Reviewing an antibody against a RelE/StbE-family toxin surface

The site on this target mixes two kinds of chemistry. Helices present greasy isoleucines among polar side chains, while a neighbouring strand and loop set lysines close to a glutamate. A binder has to cover the greasy part without clumsy bulk and also answer charges of both signs. The target is a type II toxin-antitoxin system mRNA interferase toxin of the RelE/StbE family, from an unclassified Candidatus Peregrinibacteria; toxins of this family typically cut messenger RNA. The binder is an antibody Fv.

Target sequence: MLNIKYHRQFIKQFKKIPDEIQKKLIGLENIFQINPLEPRLRCKKLAGKLKNKYSFRITGEYRLIFEFISDKEALFLNIEHRKDIYKN
Starting binder, heavy chain then light chain: VH: QVQLQQSGPDVVRPGVSVKISCKGSGYTFTYYPMHWVKQSHAKSLEWIGVIVPFNGITKYNQKFKGKAAITVDKSSSTAYLELARLTSEDSAIYYCASVIDRDYEIYWGQGTSVTVSS VL: DIVLTQSPATLSVTPGDSVSLSCRASQTIKDYLHWYQQKSHESPRLLIKYASTLESGIPSRFSGSGSGTDFTLSINSVETEDFGMYFCQQTYDLPLTFGAGTKLELK

The two are predicted to dock like this:
Amino acid sequence: MLNIKYHRQFIKQFKKIPDEIQKKLIGLENIFQINPLEPRLRCKKLAGKLKNKYSFRITGEYRLIFEFISDKEALFLNIEHRKDIYKN
Amino acid sequence: QVQLQQSGPDVVRPGVSVKISCKGSGYTFTYYPMHWVKQSHAKSLEWIGVIVPFNGITKYNQKFKGKAAITVDKSSSTAYLELARLTSEDSAIYYCASVIDRDYEIYWGQGTSVTVSS
Amino acid sequence: DIVLTQSPATLSVTPGDSVSLSCRASQTIKDYLHWYQQKSHESPRLLIKYASTLESGIPSRFSGSGSGTDFTLSINSVETEDFGMYFCQQTYDLPLTFGAGTKLELK
Repeated sequence: MLNIKYHRQFIKQFKKIPDEIQKKLIGLENIFQINPLEPRLRCKKLAGKLKNKYSFRITGEYRLIFEFISDKEALFLNIEHRKDIYKN
Repeated sequence: QVQLQQSGPDVVRPGVSVKISCKGSGYTFTYYPMHWVKQSHAKSLEWIGVIVPFNGITKYNQKFKGKAAITVDKSSSTAYLELARLTSEDSAIYYCASVIDRDYEIYWGQGTSVTVSS
Repeated sequence: DIVLTQSPATLSVTPGDSVSLSCRASQTIKDYLHWYQQKSHESPRLLIKYASTLESGIPSRFSGSGSGTDFTLSINSVETEDFGMYFCQQTYDLPLTFGAGTKLELK
């Protein structure tokens, strides 16, 4: 089972996202801990500025950005929203 | 108020099966993992396995494969542990436990005693 | 499987004594070590999480230390309500495992 660490930025953002998104993320996180390779998570490796980082989608509008610290640990970095991508 | 309420004690004969229930309340049952733990009369604790009710994904301790089956009914917020082909070694107290928060906030059921009487 | 070895098996003490309980892991588990108290006929009660973090509502006379393979639970000035079983548990890798326990009892 994968152990999850949380970046301070993730913690702040999690508290501010809508309750329904929080609940869905909690469910997905627990699945990720059991099997990060679960096909339904659709984890993907990111490129460019986010090289060596990964994401999985929470909803059509929100995604989680994370990295693997080791084969037993992952670090949740931040939550991205589609609107914020356009704002820079 | 988070509460995990387990079914009452069972006294059963060898060779039959038993199904223990654990009903969660005071939180969103479907999002959080439910663990099962066996405590034998020697006071040792053994992890049986875990289910995430959200999608039904499970992991088992290899020791309990073929002995234990963990399921959920999301509509009733209830997890189940089924123990098959009981022997005296299965006599124990069985606990459900759920980790509700990212900071390892764990809640335990009150335990269910199973006694296999020959 | 990761083996957790607790020592001693039994500690006989007088209220007011300070004690330390040991838990040793068969391989590194970093800080993924938790301490539980269990009194007769009760469910386990979490005391310390992640080796050293005191659980909310647990008296400050309890403390935890260590990382890697060697962990210690300390009770400063034991009270009569502290008698019972103490277990360590690791969440570093599956299967999750517990130590065999240390019994804290009245001398």

Residues are numbered sequentially along each chain. Structures and binding effects alike are computed estimates, and only experiments could confirm them. The model cannot place the starting antibody on the target with confidence, so its contacts are unknown. Each design below is compared with the baseline, meaning the best design so far.

1. The first design puts phenylalanine in place of light-chain Tyr32, in the first light-chain CDR loop. What this tyrosine touches is unknown, because the baseline has no reliable pose. The model suggests that the change leaves affinity for the target lower than before, so the baseline stays. The new residue cannot be placed either. Phenylalanine keeps the ring but lacks the hydroxyl, so a lost polar interaction is a possible reason, though no contact shows it.

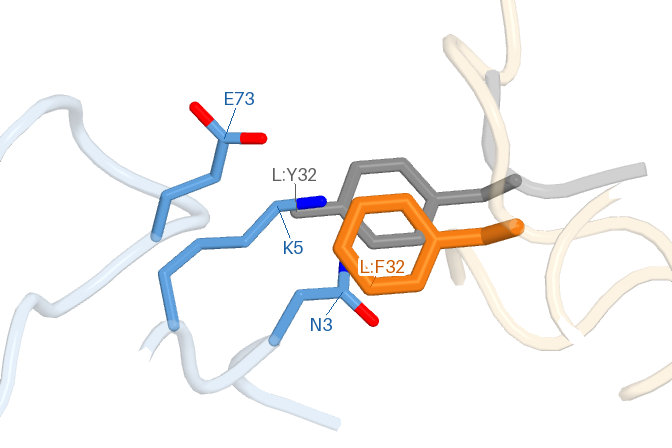
Light-chain Tyr32 (gray) and the phenylalanine replacing it (orange), with target residues Asn3, Lys5 and Glu73 in blue. The close-ups each come from a single predicted structure, whose polar contacts are dashed; the description keeps to bonds found in a majority of the models.

2. This design makes three changes: isoleucine in place of heavy-chain Val52 in the second heavy-chain CDR, arginine in place of light-chain Tyr32, and methionine in place of light-chain Leu94 in the third light-chain CDR. The contacts of all three old residues are unknown. If these changes are made together, binding to the target is likely to be poorer, and the baseline stays. No reliable pose emerges, so nothing shows which change matters.

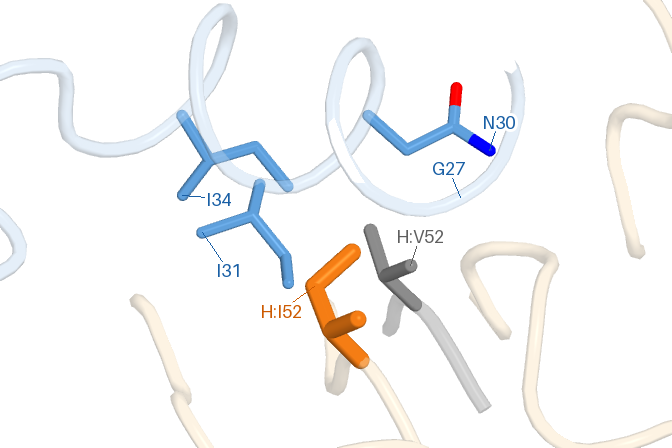
Isoleucine in place of heavy-chain Val52, near target residues Gly27, Asn30, Ile31 and Ile34.

3. Here valine takes the place of heavy-chain Phe54, in the second heavy-chain CDR. The phenylalanine's contacts are again unknown. Relative to the running best, the change makes the binder a better predicted binder of the target, and it becomes the new baseline. The complex can now be placed, with Val54 resting against target Ile31. A likely reason is size: valine is still greasy but much smaller than phenylalanine, and may fit more easily beside the helix.

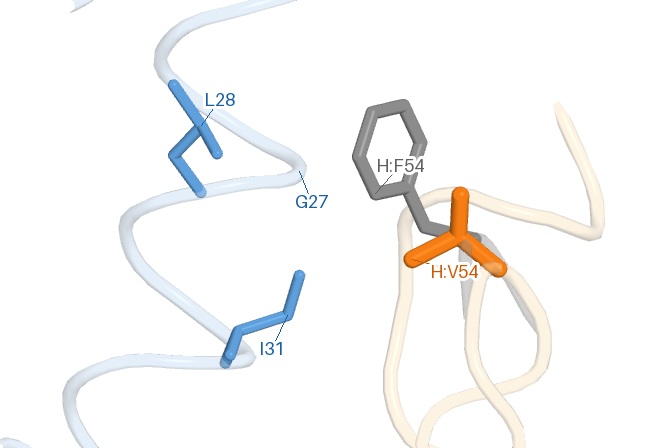
Valine in place of heavy-chain Phe54, near target residues Gly27, Leu28 and Ile31.

4. This design puts lysine in place of heavy-chain Pro33, in the first heavy-chain CDR, where the proline sits against target Asn30. Following this change, the target is predicted to be bound far worse than by the running best, so proline stays in the baseline. The model no longer gives a reliable pose, and the contacts cannot explain the drop. One possibility is that a long, charged side chain does not suit the surroundings that this baseline provides.

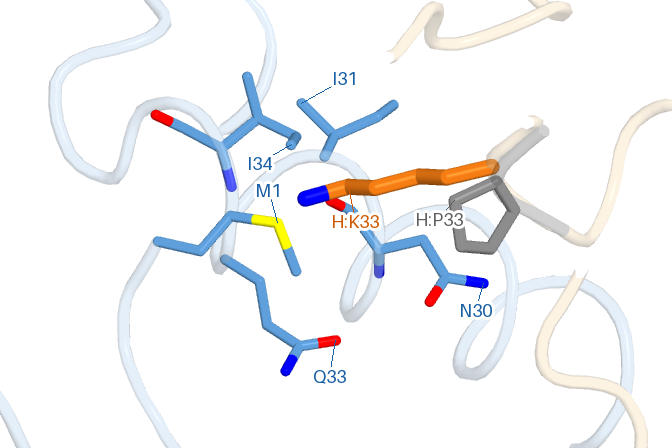
Lysine in place of heavy-chain Pro33, laid onto the earlier design's pose, near target residues Met1, Asn30, Ile31, Gln33 and Ile34.

5. Lysine again replaces heavy-chain Pro33, now with two changes in the third heavy-chain CDR: arginine in place of Ile100 and asparagine in place of Asp101. Pro33 touches target Asn30; the other two old residues make no lasting contact. The model suggests that the trio leaves affinity for the target higher than before, and all three changes enter the baseline. Lys33 now lies against Met1 and Asn30 and hydrogen-bonds with Asn30 and Gln33. Asn101 packs against Gln33 and hydrogen-bonds with it, while Arg100 only grazes Ile26. Heavy-chain Val54 gains Gly27, but Tyr32, Val52 and Arg102 each give up a contact. The new polar contacts probably help, though the credit cannot be divided among the three.

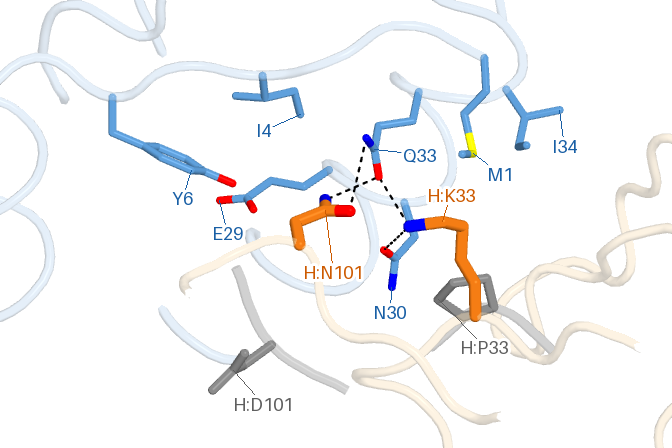
Lysine in place of heavy-chain Pro33 and asparagine in place of heavy-chain Asp101, near target residues Met1, Ile4, Tyr6, Glu29, Asn30, Gln33 and Ile34.

6. Three changes come together: alanine in place of heavy-chain Val50, and phenylalanine in place of both light-chain Tyr32 and light-chain Tyr92. Val50 brushes target Ile34. Tyr32 packs against Asn3, Lys5 and Glu73 and hydrogen-bonds with Glu73. Tyr92 lies on Lys72, and its backbone hydrogen-bonds with Asn3. If these changes are made, binding to the target is likely to be much poorer, and the baseline stays. No reliable pose remains. Phenylalanine at position 32 has no hydroxyl to bond with Glu73, which may contribute, but the three effects are not separated.

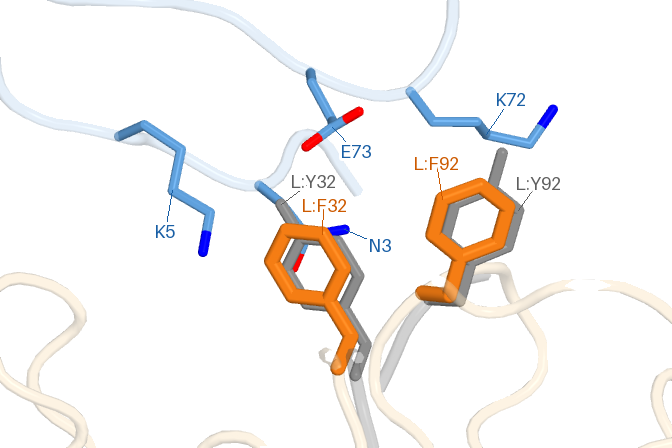
Phenylalanine in place of light-chain Tyr32 and light-chain Tyr92, near target residues Asn3, Lys5, Lys72 and Glu73.

7. This design puts tyrosine in place of heavy-chain Asn101, tryptophan in place of light-chain Tyr32 and glycine in place of light-chain Tyr92. Asn101 packs against and hydrogen-bonds with target Gln33; the two tyrosines hold the contacts with Asn3, Lys5, Lys72 and Glu73 just described. Relative to the running best, the trio makes the binder a far poorer predicted binder of the target, and the baseline stays. With no reliable pose, blame cannot be assigned. Glycine does remove the whole side chain that covers Lys72, which is one plausible cost.

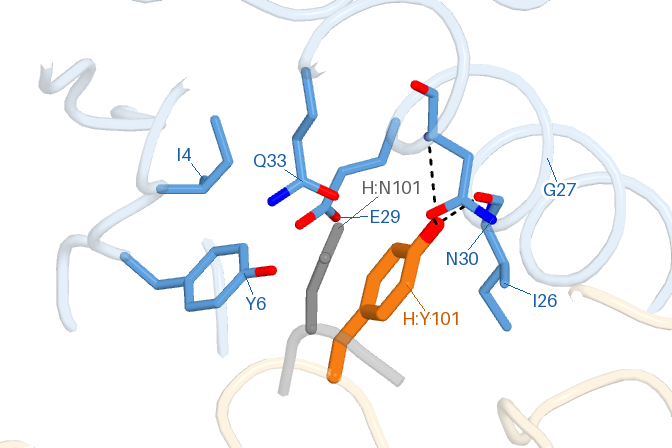
Tyrosine in place of heavy-chain Asn101, near target residues Ile4, Tyr6, Ile26, Gly27, Glu29, Asn30 and Gln33.

8. Tyrosine takes the place of heavy-chain Asn55, in the second heavy-chain CDR, where the asparagine sits against target Ile31. Following this change, the target is predicted to be bound far worse than by the running best, so asparagine stays. Tyr55 keeps Ile31 and adds Arg40, and Val52 gains Ile34, yet Val54 loses Gly27. The contact count alone therefore does not explain so large a drop; the extra bulk may disturb the neighbouring fit.

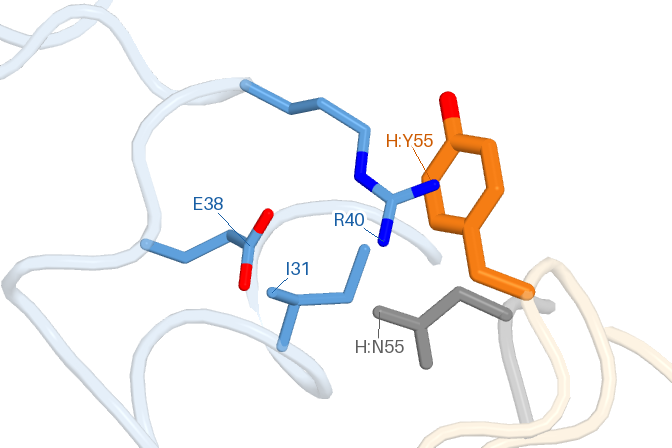
Tyrosine in place of heavy-chain Asn55, near target residues Ile31, Glu38 and Arg40.

9. This design puts threonine in place of heavy-chain Val50, at the start of the second heavy-chain CDR, where the valine only brushes target Ile34. The model suggests that the change leaves affinity for the target lower than before, and valine stays. Thr50 now rests on Met1, while Val52 picks up Ile34. These contacts do not account for the loss. Threonine is more polar than valine, which may suit these greasy neighbours less well.

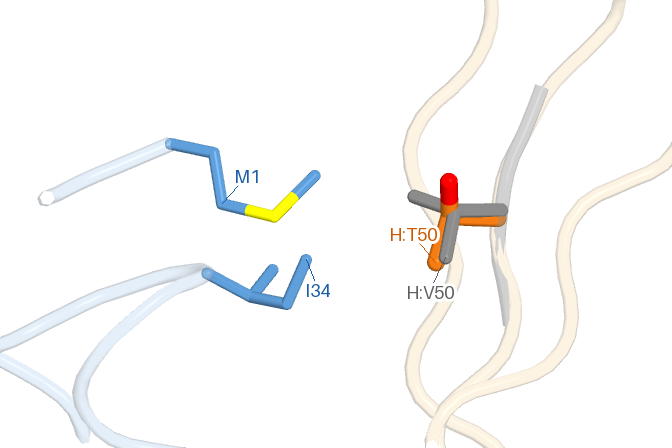
Threonine in place of heavy-chain Val50, near target residues Met1 and Ile34.

10. Aspartate takes the place of light-chain Tyr92, whose ring lies on target Lys72 and whose backbone hydrogen-bonds with Asn3. If this change is made, binding to the target is likely to be poorer, and tyrosine stays. Asp92 makes only light contact with Met1, Asn3 and Lys72, and light-chain Lys30 loses its salt bridge with Glu73. An acid might be expected to attract Lys72, but the smaller side chain apparently does not make up for the lost aromatic cover.

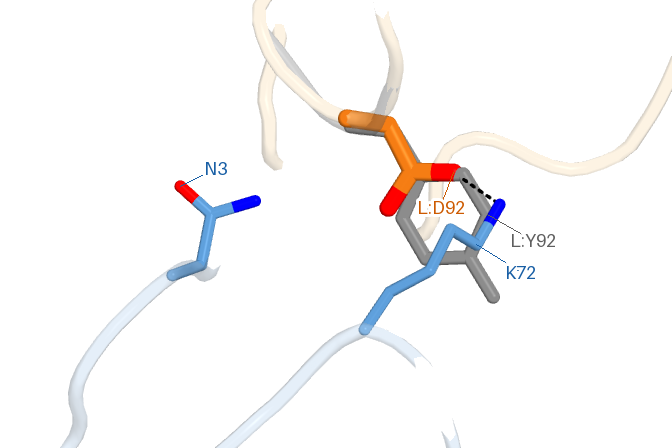
Aspartate in place of light-chain Tyr92, near target residues Asn3 and Lys72.

11. Three changes are combined: glutamate in place of heavy-chain Ile57, arginine in place of light-chain Tyr32 and valine in place of light-chain Leu94. Ile57 packs on target Ile34, Tyr32 holds Asn3, Lys5 and Glu73, and Leu94 sits on Met1. Relative to the running best, the set makes the binder a far poorer predicted binder of the target, and the baseline stays. Glu57 keeps Ile34 and gains a hydrogen bond with Asn35; Val94 keeps Met1. Arg32 reaches Asn3 and the backbone of Ile4 but leaves Lys5 and Glu73. Placing a positive charge near Lys5 may be unfavorable, though the combination does not isolate it.

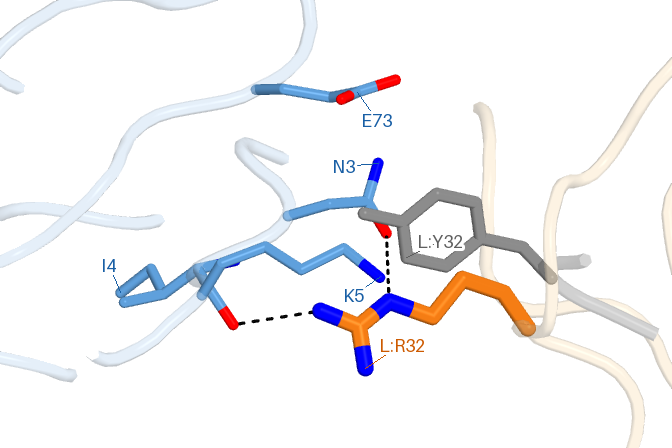
Arginine in place of light-chain Tyr32, near target residues Asn3, Ile4, Lys5 and Glu73.

12. Histidine takes the place of heavy-chain Ile57, near the end of the second heavy-chain CDR, where the isoleucine packs on target Ile34. Following this change, the target is predicted to be bound better than by the running best, and histidine enters the baseline. His57 touches Ile34 and Glu38 only lightly, while Val52 now packs on Ile34. The contacts explain the gain only in part; a more polar side chain may simply suit the edge near Glu38.

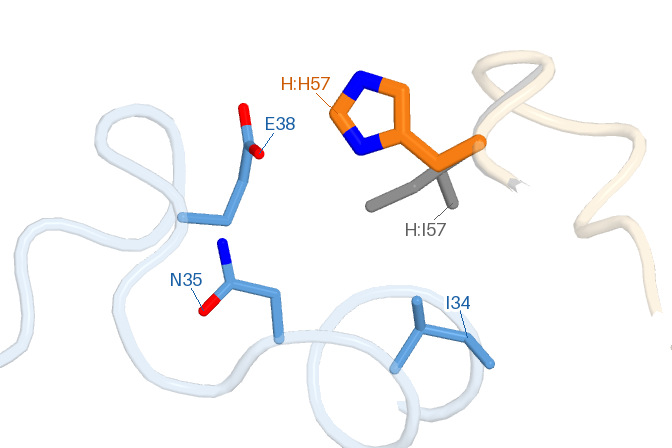
Histidine in place of heavy-chain Ile57, near target residues Ile34, Asn35 and Glu38.

13. This design puts valine in place of heavy-chain Thr30, leucine in place of heavy-chain Tyr32 and glutamine in place of light-chain Asp93. The two heavy-chain residues merely graze target Asn30, whereas Asp93 packs on Lys72 and forms a salt bridge with it. The model suggests that the trio leaves affinity for the target far lower than before, and the baseline stays. Val30 loses its contact and Leu32 keeps its light one. Gln93 still covers Lys72 but, being neutral, cannot form the salt bridge. Heavy-chain Asn101 also shifts from Tyr6 and Gln33 toward Glu29 and Asn30. The lost charge pair is a likely factor, not a proven one.

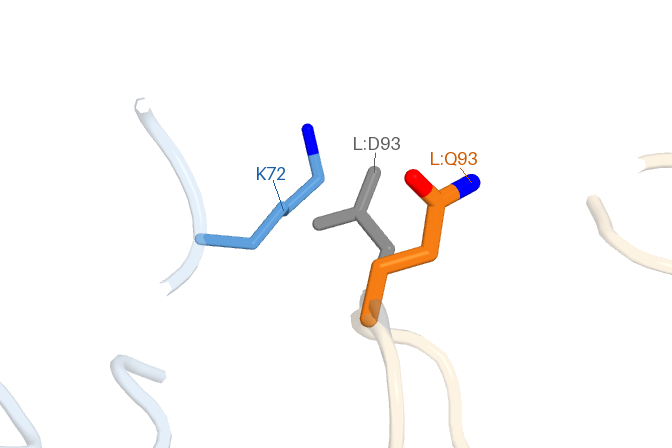
Glutamine in place of light-chain Asp93, near target residue Lys72.

14. Serine takes the place of light-chain Tyr32, which packs against target Asn3, Lys5 and Glu73 and hydrogen-bonds with Glu73. If this change is made, binding to the target is likely to be much poorer, and tyrosine stays. Ser32 barely reaches Asn3. Small gains elsewhere, including heavy-chain Lys33 on Ile34 and light-chain Tyr92 on Glu73, do not compensate. Serine has a hydroxyl but is probably too small to replace the tyrosine.

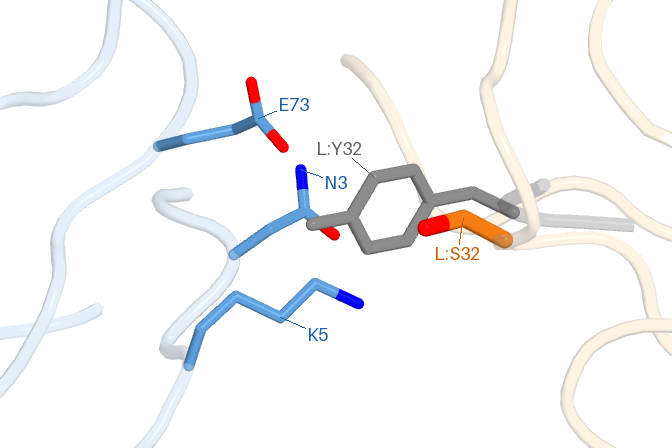
Serine in place of light-chain Tyr32, near target residues Asn3, Lys5 and Glu73.

15. Three heavy-chain changes come together: proline in place of Tyr32, tyrosine in place of Arg100 and glycine in place of Asn101. Tyr32 grazes target Asn30, Arg100 grazes Ile26, and Asn101 hydrogen-bonds with Tyr6 and Gln33. Relative to the running best, the trio makes the binder a far poorer predicted binder of the target, and the baseline stays. Tyr100 packs more firmly on Ile26, and Pro32 still grazes Asn30. Gly101 has no side chain to hydrogen-bond with Tyr6 or Gln33, a plausible main loss, though the changes are not separated.

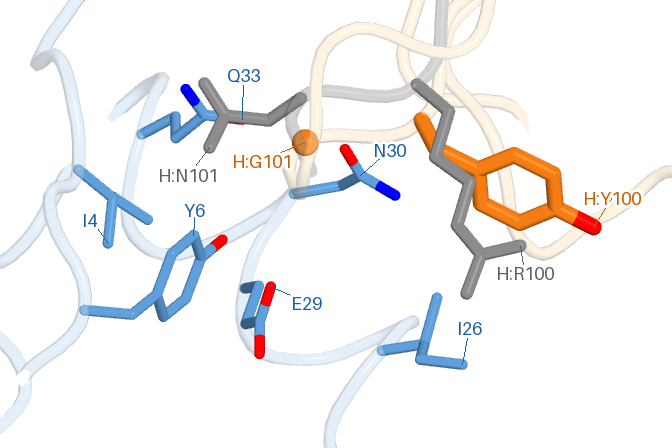
Glycine in place of heavy-chain Asn101 and tyrosine in place of heavy-chain Arg100, near target residues Ile4, Tyr6, Ile26, Glu29, Asn30 and Gln33.

The best design overall is the twelfth. It carries heavy-chain Lys33, Val54, His57, Arg100 and Asn101, is predicted to bind far better than the starting antibody, and has a confidently modelled interface.

Best binder, heavy chain then light chain: VH: QVQLQQSGPDVVRPGVSVKISCKGSGYTFTYYKMHWVKQSHAKSLEWIGVIVPVNGHTKYNQKFKGKAAITVDKSSSTAYLELARLTSEDSAIYYCASVRNRDYEIYWGQGTSVTVSS VL: DIVLTQSPATLSVTPGDSVSLSCRASQTIKDYLHWYQQKSHESPRLLIKYASTLESGIPSRFSGSGSGTDFTLSINSVETEDFGMYFCQQTYDLPLTFGAGTKLELK

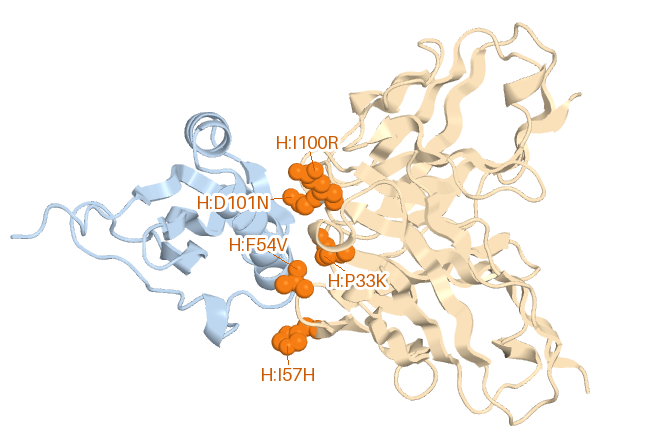
The whole complex, with the target in pale blue, the binder in pale orange and the side chains that differ from the start as orange spheres.

What this target wants from a binder, as far as the predictions go, is a compact heavy-chain surface over the helices and a polar, aromatic light-chain surface over the charged strand and loop. On the heavy chain, they favor a small greasy residue at 54, against Gly27 and Ile31, and a compact polar one at 55. Valine at 50 is preferred to threonine, and histidine at 57 to isoleucine. Lysine at 33 is favored only alongside Arg100 and Asn101; alone, in the earlier baseline, it fares badly. Asparagine at 101 supplies hydrogen bonds to Tyr6 and Gln33, and both attempts to replace it fail, though always with other changes.

On the light chain, Tyr32 is the clearest anchor. Serine and phenylalanine each fare worse on their own, which suggests that ring and hydroxyl are both needed beside Glu73. Tyr92 should stay aromatic enough to cover Lys72; aspartate does not suffice. An acid at 93 suits Lys72, although its replacement is tested only in company. Lys30 and Asp31 pair with Glu73 and Lys5 and are never varied, so keeping them is the cautious choice. The predictions advise against bulk at heavy-chain 54 and 55, against shrinking light-chain Tyr32, and against judging a change by its number of contacts alone.